# Binding a strand edge on cyclic pyranopterin monophosphate synthase

An exposed β-strand offers a binder backbone hydrogen bonds, but the side chains around them must also fit. On cyclic pyranopterin monophosphate synthase, this meant accommodating a neighbouring helix and a mixture of greasy, acidic and basic residues.

The target: MSAHDDARTSGRLTHVRADGTAHMVDVSAKAVTSRVAVASSRLTTTAEVVDQMLEGTLPKGDALAVARVAGIMAAKRTPDLVPLCHPLPLTGVSVDLERAPDDPGAIAVRARVKTKGVTGVEMEALTAASVAALTLYDMVKALDRDAVIGPTRVEEKSGGASGDWGRGPADGLGDGGAGDSGTGDGGPGAESLGDGKDHG

The starting 85-residue minibinder: MLTPREIHERNLREFERKIDEAQEIVDRNPDLSVEEKKRLFVETARARGIKVLSAGAFVDEDGHPWIMVQGQLGDSRLAQADRVD

Folding the sequences together gives this model.
Amino acid sequence: MSAHDDARTSGRLTHVRADGTAHMVDVSAKAVTSRVAVASSRLTTTAEVVDQMLEGTLPKGDALAVARVAGIMAAKRTPDLVPLCHPLPLTGVSVDLERAPDDPGAIAVRARVKTKGVTGVEMEALTAASVAALTLYDMVKALDRDAVIGPTRVEEKSGGASGDWGRGPADGLGDGGAGDSGTGDGGPGAESLGDGKDHG
Amino acid sequence: MLTPREIHERNLREFERKIDEAQEIVDRNPDLSVEEKKRLFVETARARGIKVLSAGAFVDEDGHPWIMVQGQLGDSRLAQADRVD
């Protein structure tokens, strides 16, 4: 019984490689595997606004519940939002929203998307995290129009041909705290991309 | 010794793992109805320590059935939607 997956792979030639018998079709098509991606975003506002979000006392209602649903639905709509992304048959989407552990004035957003297929779902995870954060902004903007969305980024990918990948968090030592080993560049304006090297 | 951030990340991964286990158990029972799958998912999640805050089933715009669950483990709340056809 076919699960009625996306037609993206149905036009692809396949082959049963094992036997040389009645099969003429190249079935060396890539194995269908479970693919997972995780992306994060953040809404930074004030601790007072975050308190109201967690207590459910914002004028527009329960922002966290609304944003979770918005992120989930957005993942399913990624091809409508990102025109070069093809539809993928998602099998699960989750959105987690909570006070950021390192900033009482921020809500950390984490989206995790699963599919079965050969294509990764990092764009779907990014879309879910982005729309959840956008929804949070919409719910709080009357109280804090200076709220900031971001950063938004891929945190993990798994199940791909290149293996699993995960981002180490930057420690958030803004002034180059004691552990900063990136001083070798010294150059003005050089982007400090060392934040994936050491995770401790 | 884990920092508070590392403890939080460990707990979130444990939450995700428990949800994946519940999904796998539902997936092994394809003959169940959507309501039976929802009940099985909820029971499995609860057995693994997740506080289930709400659960529902819906049909998306393309006609596919989904289960949506909101759950809590520790201070983390998560909404999860799974397609079940």

All structures and binding effects here were computed, so they are plausible guesses rather than measurements. Each design was compared with its parent, the best sequence up to that point. Replacements always refer to the binder.

## 1. p.Arg5Glu and p.Ser76Gly

Neither Arg5, in the binder's first helix, nor Ser76, in its third strand, had steady target contact. The variant was predicted to be a much weaker binder and was dropped. It had no reliable pose, and the old contacts offered no explanation.

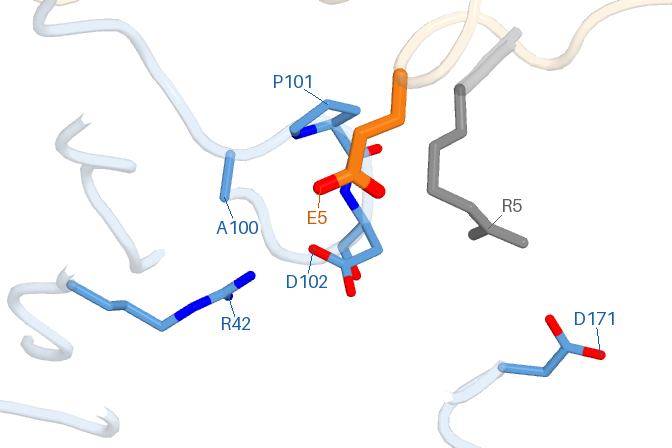
p.Arg5Glu on the parent's pose near target Pro101 and Asp102, with the old side chain gray, the new one orange and target residues blue. These views use one predicted model apiece and draw its polar contacts as dashes; the text counts only contacts that most of the models share.

## 2. p.Glu6Gly, p.Glu9Arg and p.Arg77Glu

Helix residues Glu6 and Glu9 made no lasting contact, while third-strand Arg77 grazed target Arg68 and Val95 through Leu97. With these replacements, predicted affinity was about unchanged, so the parent stayed. Glu77 packed against target Arg68 and formed a salt bridge, a sensible charge pairing that brought the combination no net gain.

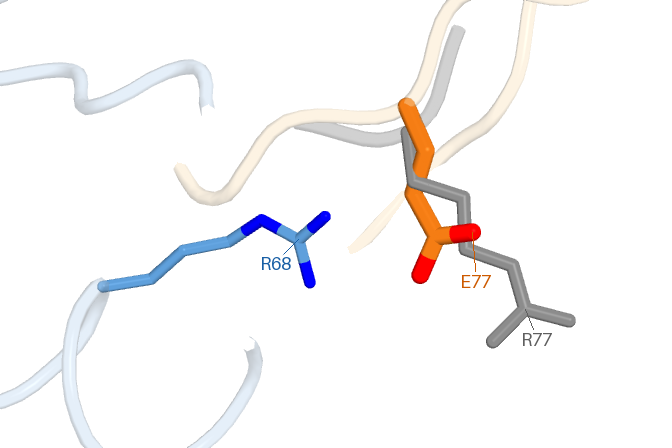
p.Arg77Glu beside target Arg68, with the parent laid onto the new pose.

## 3. p.Asp75His, p.Ala79Tyr and p.Arg83Val

Loop residue Asp75 had no steady partner. In the third strand, Ala79 packed against target Arg68 and paired backbones with target Val95, as Arg83 did with target Thr91. Computed binding was far lower, and the design was discarded. No dependable pose emerged. Tyrosine may have crowded the strand pairing, though it was not tested alone.

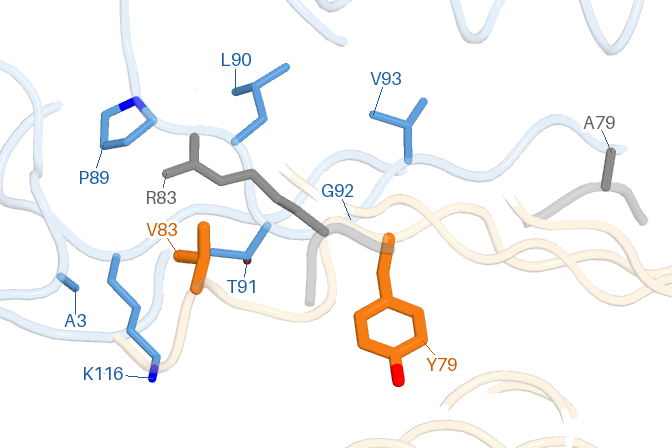
p.Ala79Tyr and p.Arg83Val on the parent's pose, with target Pro89 through Val93.

## 4. p.Glu9Trp and p.Ala81Arg

Glu9 lacked a regular contact, whereas third-strand Ala81 lay against target Ile72 and paired backbones with target Val93. The predicted change was a decrease in binding, and the parent was retained. The pose was uncertain, but a long, charged arginine plausibly suited that hydrophobic spot poorly.

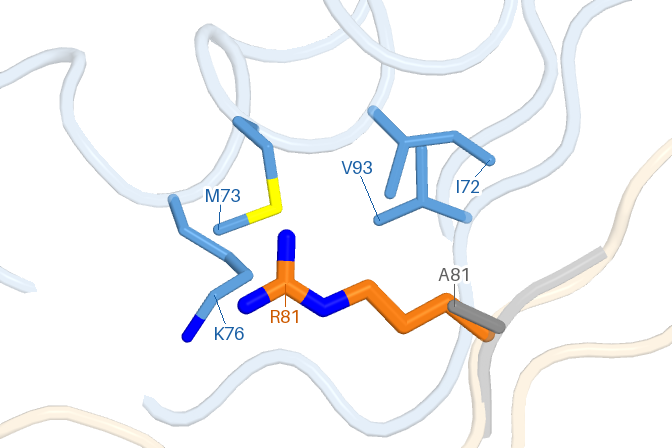
p.Ala81Arg on the parent's pose, near target Ile72, Met73, Lys76 and Val93.

## 5. p.Glu16Arg, p.Arg77Asn and p.Ala79Phe

Helix residue Glu16 formed a salt bridge with target Arg110 and packed against target Arg112. Arg77 touched the target lightly, and Ala79 sat against target Arg68. Modelled binding dropped steeply, and the variant, which had no trustworthy pose, was set aside. Positive charge facing arginines and another ring at position 79 were both reasonable suspects.

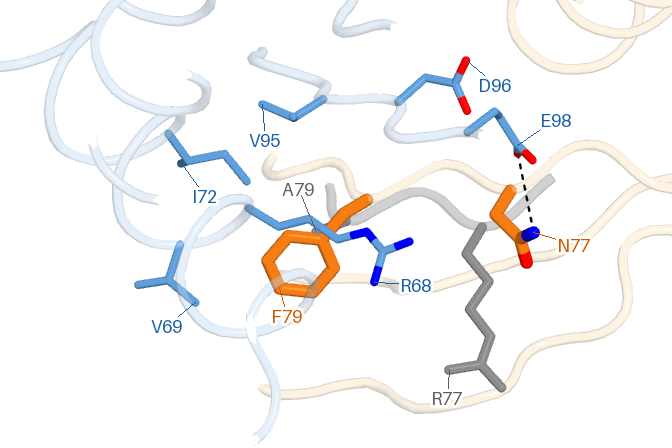
p.Ala79Phe and p.Arg77Asn near target Arg68, Ile72 and Val95.

## 6. p.Ile19Thr, p.Gln70Phe and p.Arg77Ile

Helix residue Ile19 made no steady contact, while second-strand Gln70 and third-strand Arg77 both brushed target Arg68. Should the binder carry these replacements, its affinity was expected to fall, so the parent stood. Without a credible pose, the cause remained unclear.

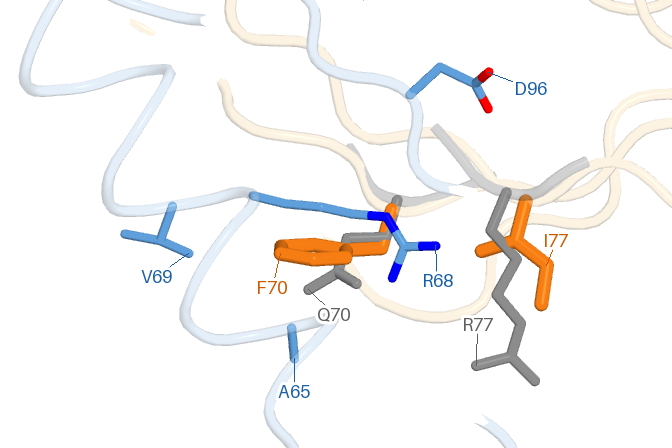
p.Arg77Ile and p.Gln70Phe near target Ala65, Arg68, Val69 and Asp96.

## 7. p.Leu78Phe and p.Gln80Thr

Third-strand Leu78 and Gln80 both packed against target Ser94. This variant was predicted to be a much stronger binder and became the parent.

Phe78 now rested on target Asp96, while Thr80 stayed against Ser94 and hydrogen-bonded to the target's Val93 backbone. Threonine favors strands and phenylalanine offers a broad packing face, so either could have helped. The gain came despite binder Arg13 losing its salt bridge to target Glu156 and binder Met68 leaving target Ile72. Arg13 also moved away from the like charge of target Arg110.

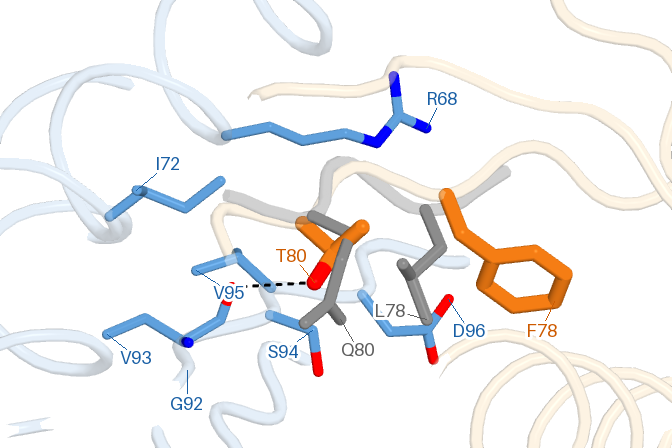
p.Gln80Thr and p.Leu78Phe along target Gly92 through Asp96.

## 8. p.Arg5Lys, p.Asp27Ser and p.Arg83Leu

Arg5 now packed against target Pro101, and helix residue Asp27 grazed target Lys116. Arg83 both packed and paired backbones with target Thr91. With these replacements, predicted affinity was far lower, and they were abandoned.

Lys5 and Leu83 kept only faint contacts, and Ser27 had nothing steady. Binder Glu16 and Asp20 also lost salt bridges to target Arg110 and Arg112 respectively, suggesting that both helix and strand had loosened.

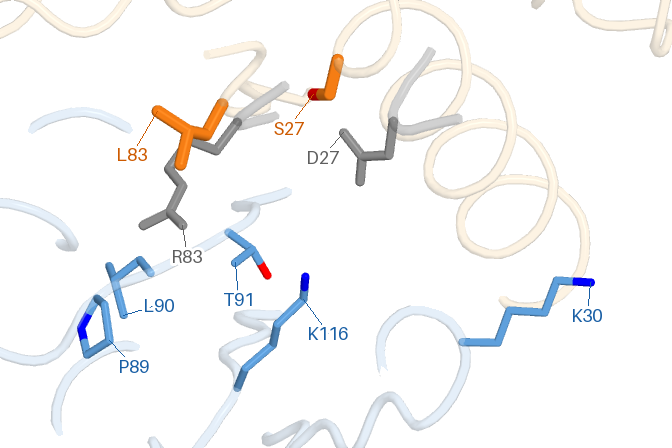
p.Arg83Leu and p.Asp27Ser near target Leu90, Thr91 and Lys116.

## 9. p.Phe15Leu, p.Ala22Val and p.Asp82Asn

Helix residues Phe15 and Ala22 had no steady contacts, while third-strand Asp82 formed a salt bridge with target Lys114. Computed binding was higher, and all three replacements were carried forward.

Leu15 brushed target Asp96, Val22 stayed clear, and Asn82 gave up the bridge for slight contact with target Thr91 and Gly92. The pose shifted: binder Arg5 reached target Asp102 and Leu173, His8 switched its hydrogen bond from target Asp96 to Glu98, and Thr80 lost its bond to target Val93. Better seating of the helix may have mattered, but no single replacement could be credited.

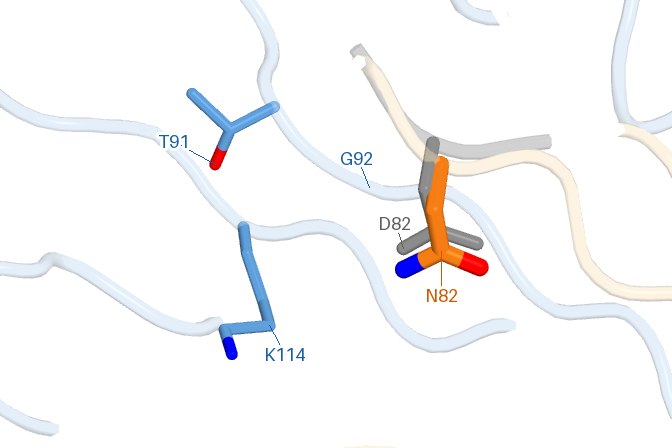
p.Asp82Asn near target Thr91, Gly92 and Lys114.

## 10. p.Leu15Ile and p.Phe78Gln

Leu15 grazed target Asp96, and Phe78 packed against it. The predicted change was a large decrease in binding, so the parent remained. In a shifted pose, Ile15 had no steady contact, Gln78 leaned on target Ser94, and binder Arg5 lost target Asp102 and Leu173. This fitted a useful role for the ring at 78, although isoleucine, less comfortable in helices than leucine, could have shared the blame.

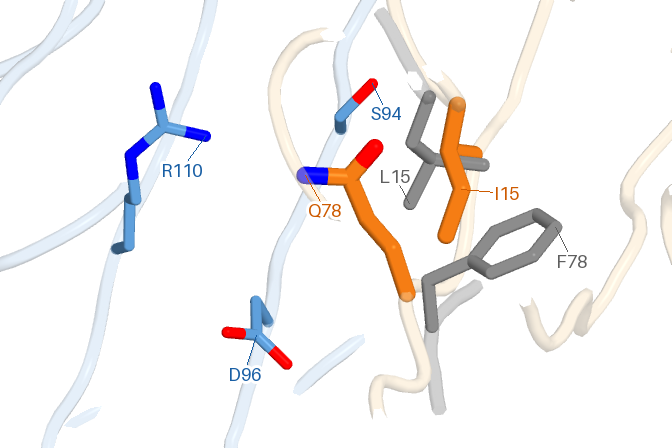
p.Phe78Gln and p.Leu15Ile near target Ser94, Asp96 and Arg110, with the parent laid onto the new pose.

## 11. p.Ile50Ala

Ile50 sat in a loop without steady target contact. Modelled binding rose, making this the new parent. Ala50 made no steady contact either, but the pose shifted, and binder Arg5 exchanged target Asp102 and Leu173 for a salt bridge with Glu98 and packing on Pro101. The effect was presumably indirect, and it outweighed binder Glu16 approaching the like charge of target Asp96.

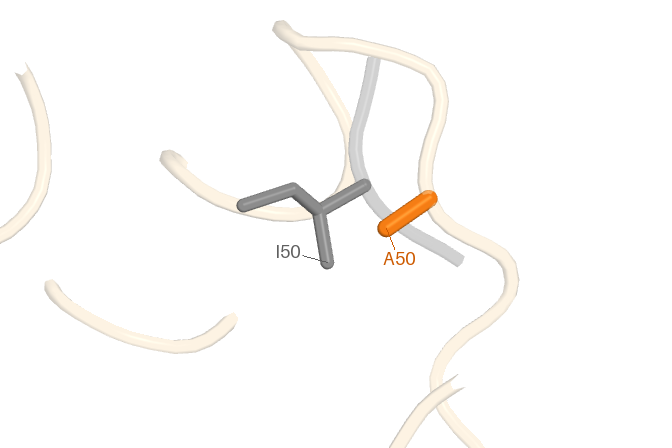
p.Ile50Ala, with no target residue close enough to draw.

## 12. p.Leu12Gln and p.Asp75Asn

Helix residue Leu12 skimmed target Glu98, and Asp75 skimmed target Leu97 and Glu98. With these replacements, affinity was expected to hold roughly steady, and the parent was kept. Both new side chains remained peripheral, which probably explained the tolerance. As the pose moved, binder Ser76 gained a hydrogen bond to target Asp96, while Trp66 left target Gly92.

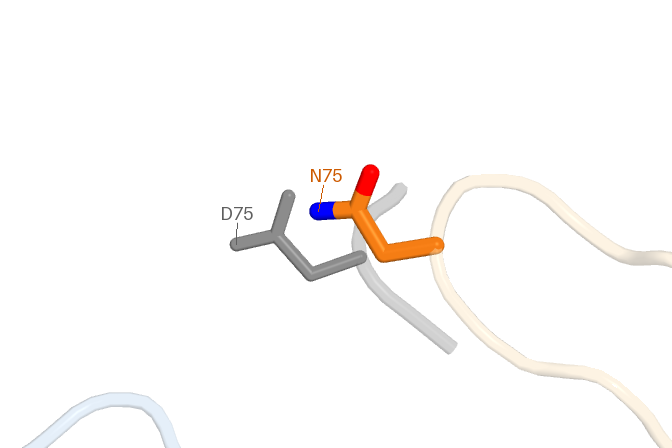
p.Asp75Asn, with no target residue close enough to draw.

## 13. p.Asn82Arg

Asn82 lightly touched target Thr91 and Gly92. The variant was predicted to be a far weaker binder and was rejected. No convincing pose formed. Since aspartate here had paired with target Lys114 and neutral asparagine was accommodated, arginine likely brought unwelcome charge or bulk to a basic patch.

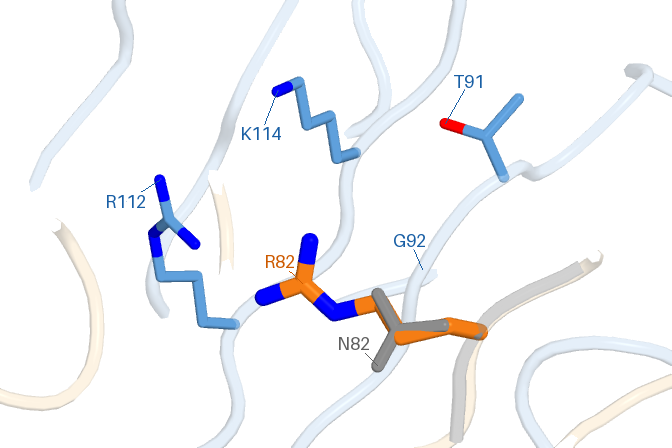
p.Asn82Arg on the parent's pose, near target Thr91, Gly92, Arg112 and Lys114.

## 14. p.Arg77Ile

By now Arg77 hydrogen-bonded to the backbone of target Leu54, packed against target Leu64 and Arg68, and paired backbones with target Leu97. With isoleucine in place, predicted affinity was essentially unchanged, so arginine stayed. Ile77 preserved the Arg68 packing and Leu97 pairing, though binder Phe78 lost a backbone hydrogen bond to target Arg68. Arginine's extra reach seemed dispensable.

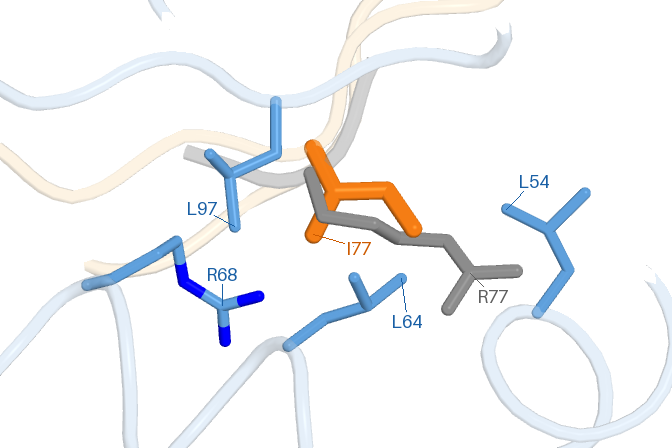
p.Arg77Ile among target Leu54, Leu64, Arg68 and Leu97.

## 15. p.Arg5Tyr, p.Trp66Asn and p.Asp75Met

Arg5 engaged target Glu98 and Pro101, second-strand Trp66 covered target Lys76 and Leu90 through Gly92, and Asp75 grazed target Leu97 and Glu98. Computed binding was much lower, and the parent stayed. The pose shifted, and none of the new residues held a steady contact. Removing a salt bridge and a broad aromatic surface together probably cost too much.

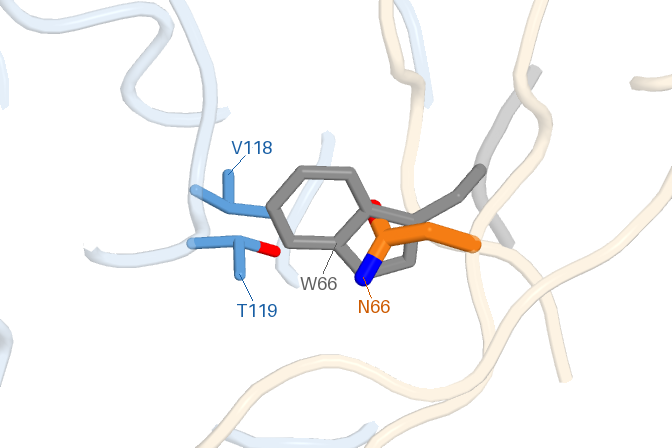
p.Trp66Asn with target Val118 and Thr119, the parent laid onto the new pose.

## What the target wants

Design 11 was the best overall, with a confidently modelled interface and far better predicted binding than the start. It carried p.Phe15Leu, p.Ala22Val, p.Ile50Ala, p.Leu78Phe, p.Gln80Thr and p.Asp82Asn.

Its sequence: MLTPREIHERNLRELERKIDEVQEIVDRNPDLSVEEKKRLFVETARARGAKVLSAGAFVDEDGHPWIMVQGQLGDSRFATANRVD

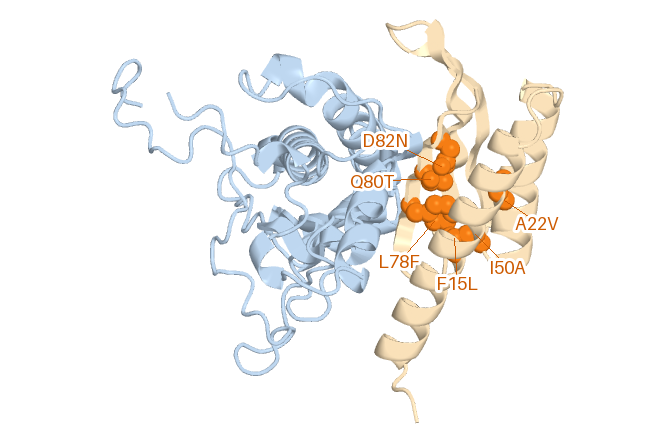
The final complex, with the target pale blue, the binder pale orange and side chains that differ from the start as orange spheres.

The predictions favored a binder strand pairing through positions 77, 79, 81 and 83 with target Leu97, Val95, Val93 and Thr91. Small alanines suited 79 and 81, facing the target's helix, while phenylalanine at 78 and threonine at 80 worked as a pair. Position 77 tolerated varied chemistry. Nearby, binder Phe58, Trp66 and Met68 supplied large nonpolar surfaces against target Met73, Lys76 and Ile72 respectively.

Around this core, the models favored complementary charges: binder Glu16, Asp20 and Asp27 facing target Arg110, Arg112, Lys114 and Lys116, binder Asp60 facing target Lys76, and binder Arg5 facing target Glu98.

The clearest thing to avoid was arginine at 82. More tentatively, because these changes came in combinations, the predictions argued against bulk at 79 or 81, positive charge at 16, and giving up Arg5, Trp66, Phe78 or Arg83.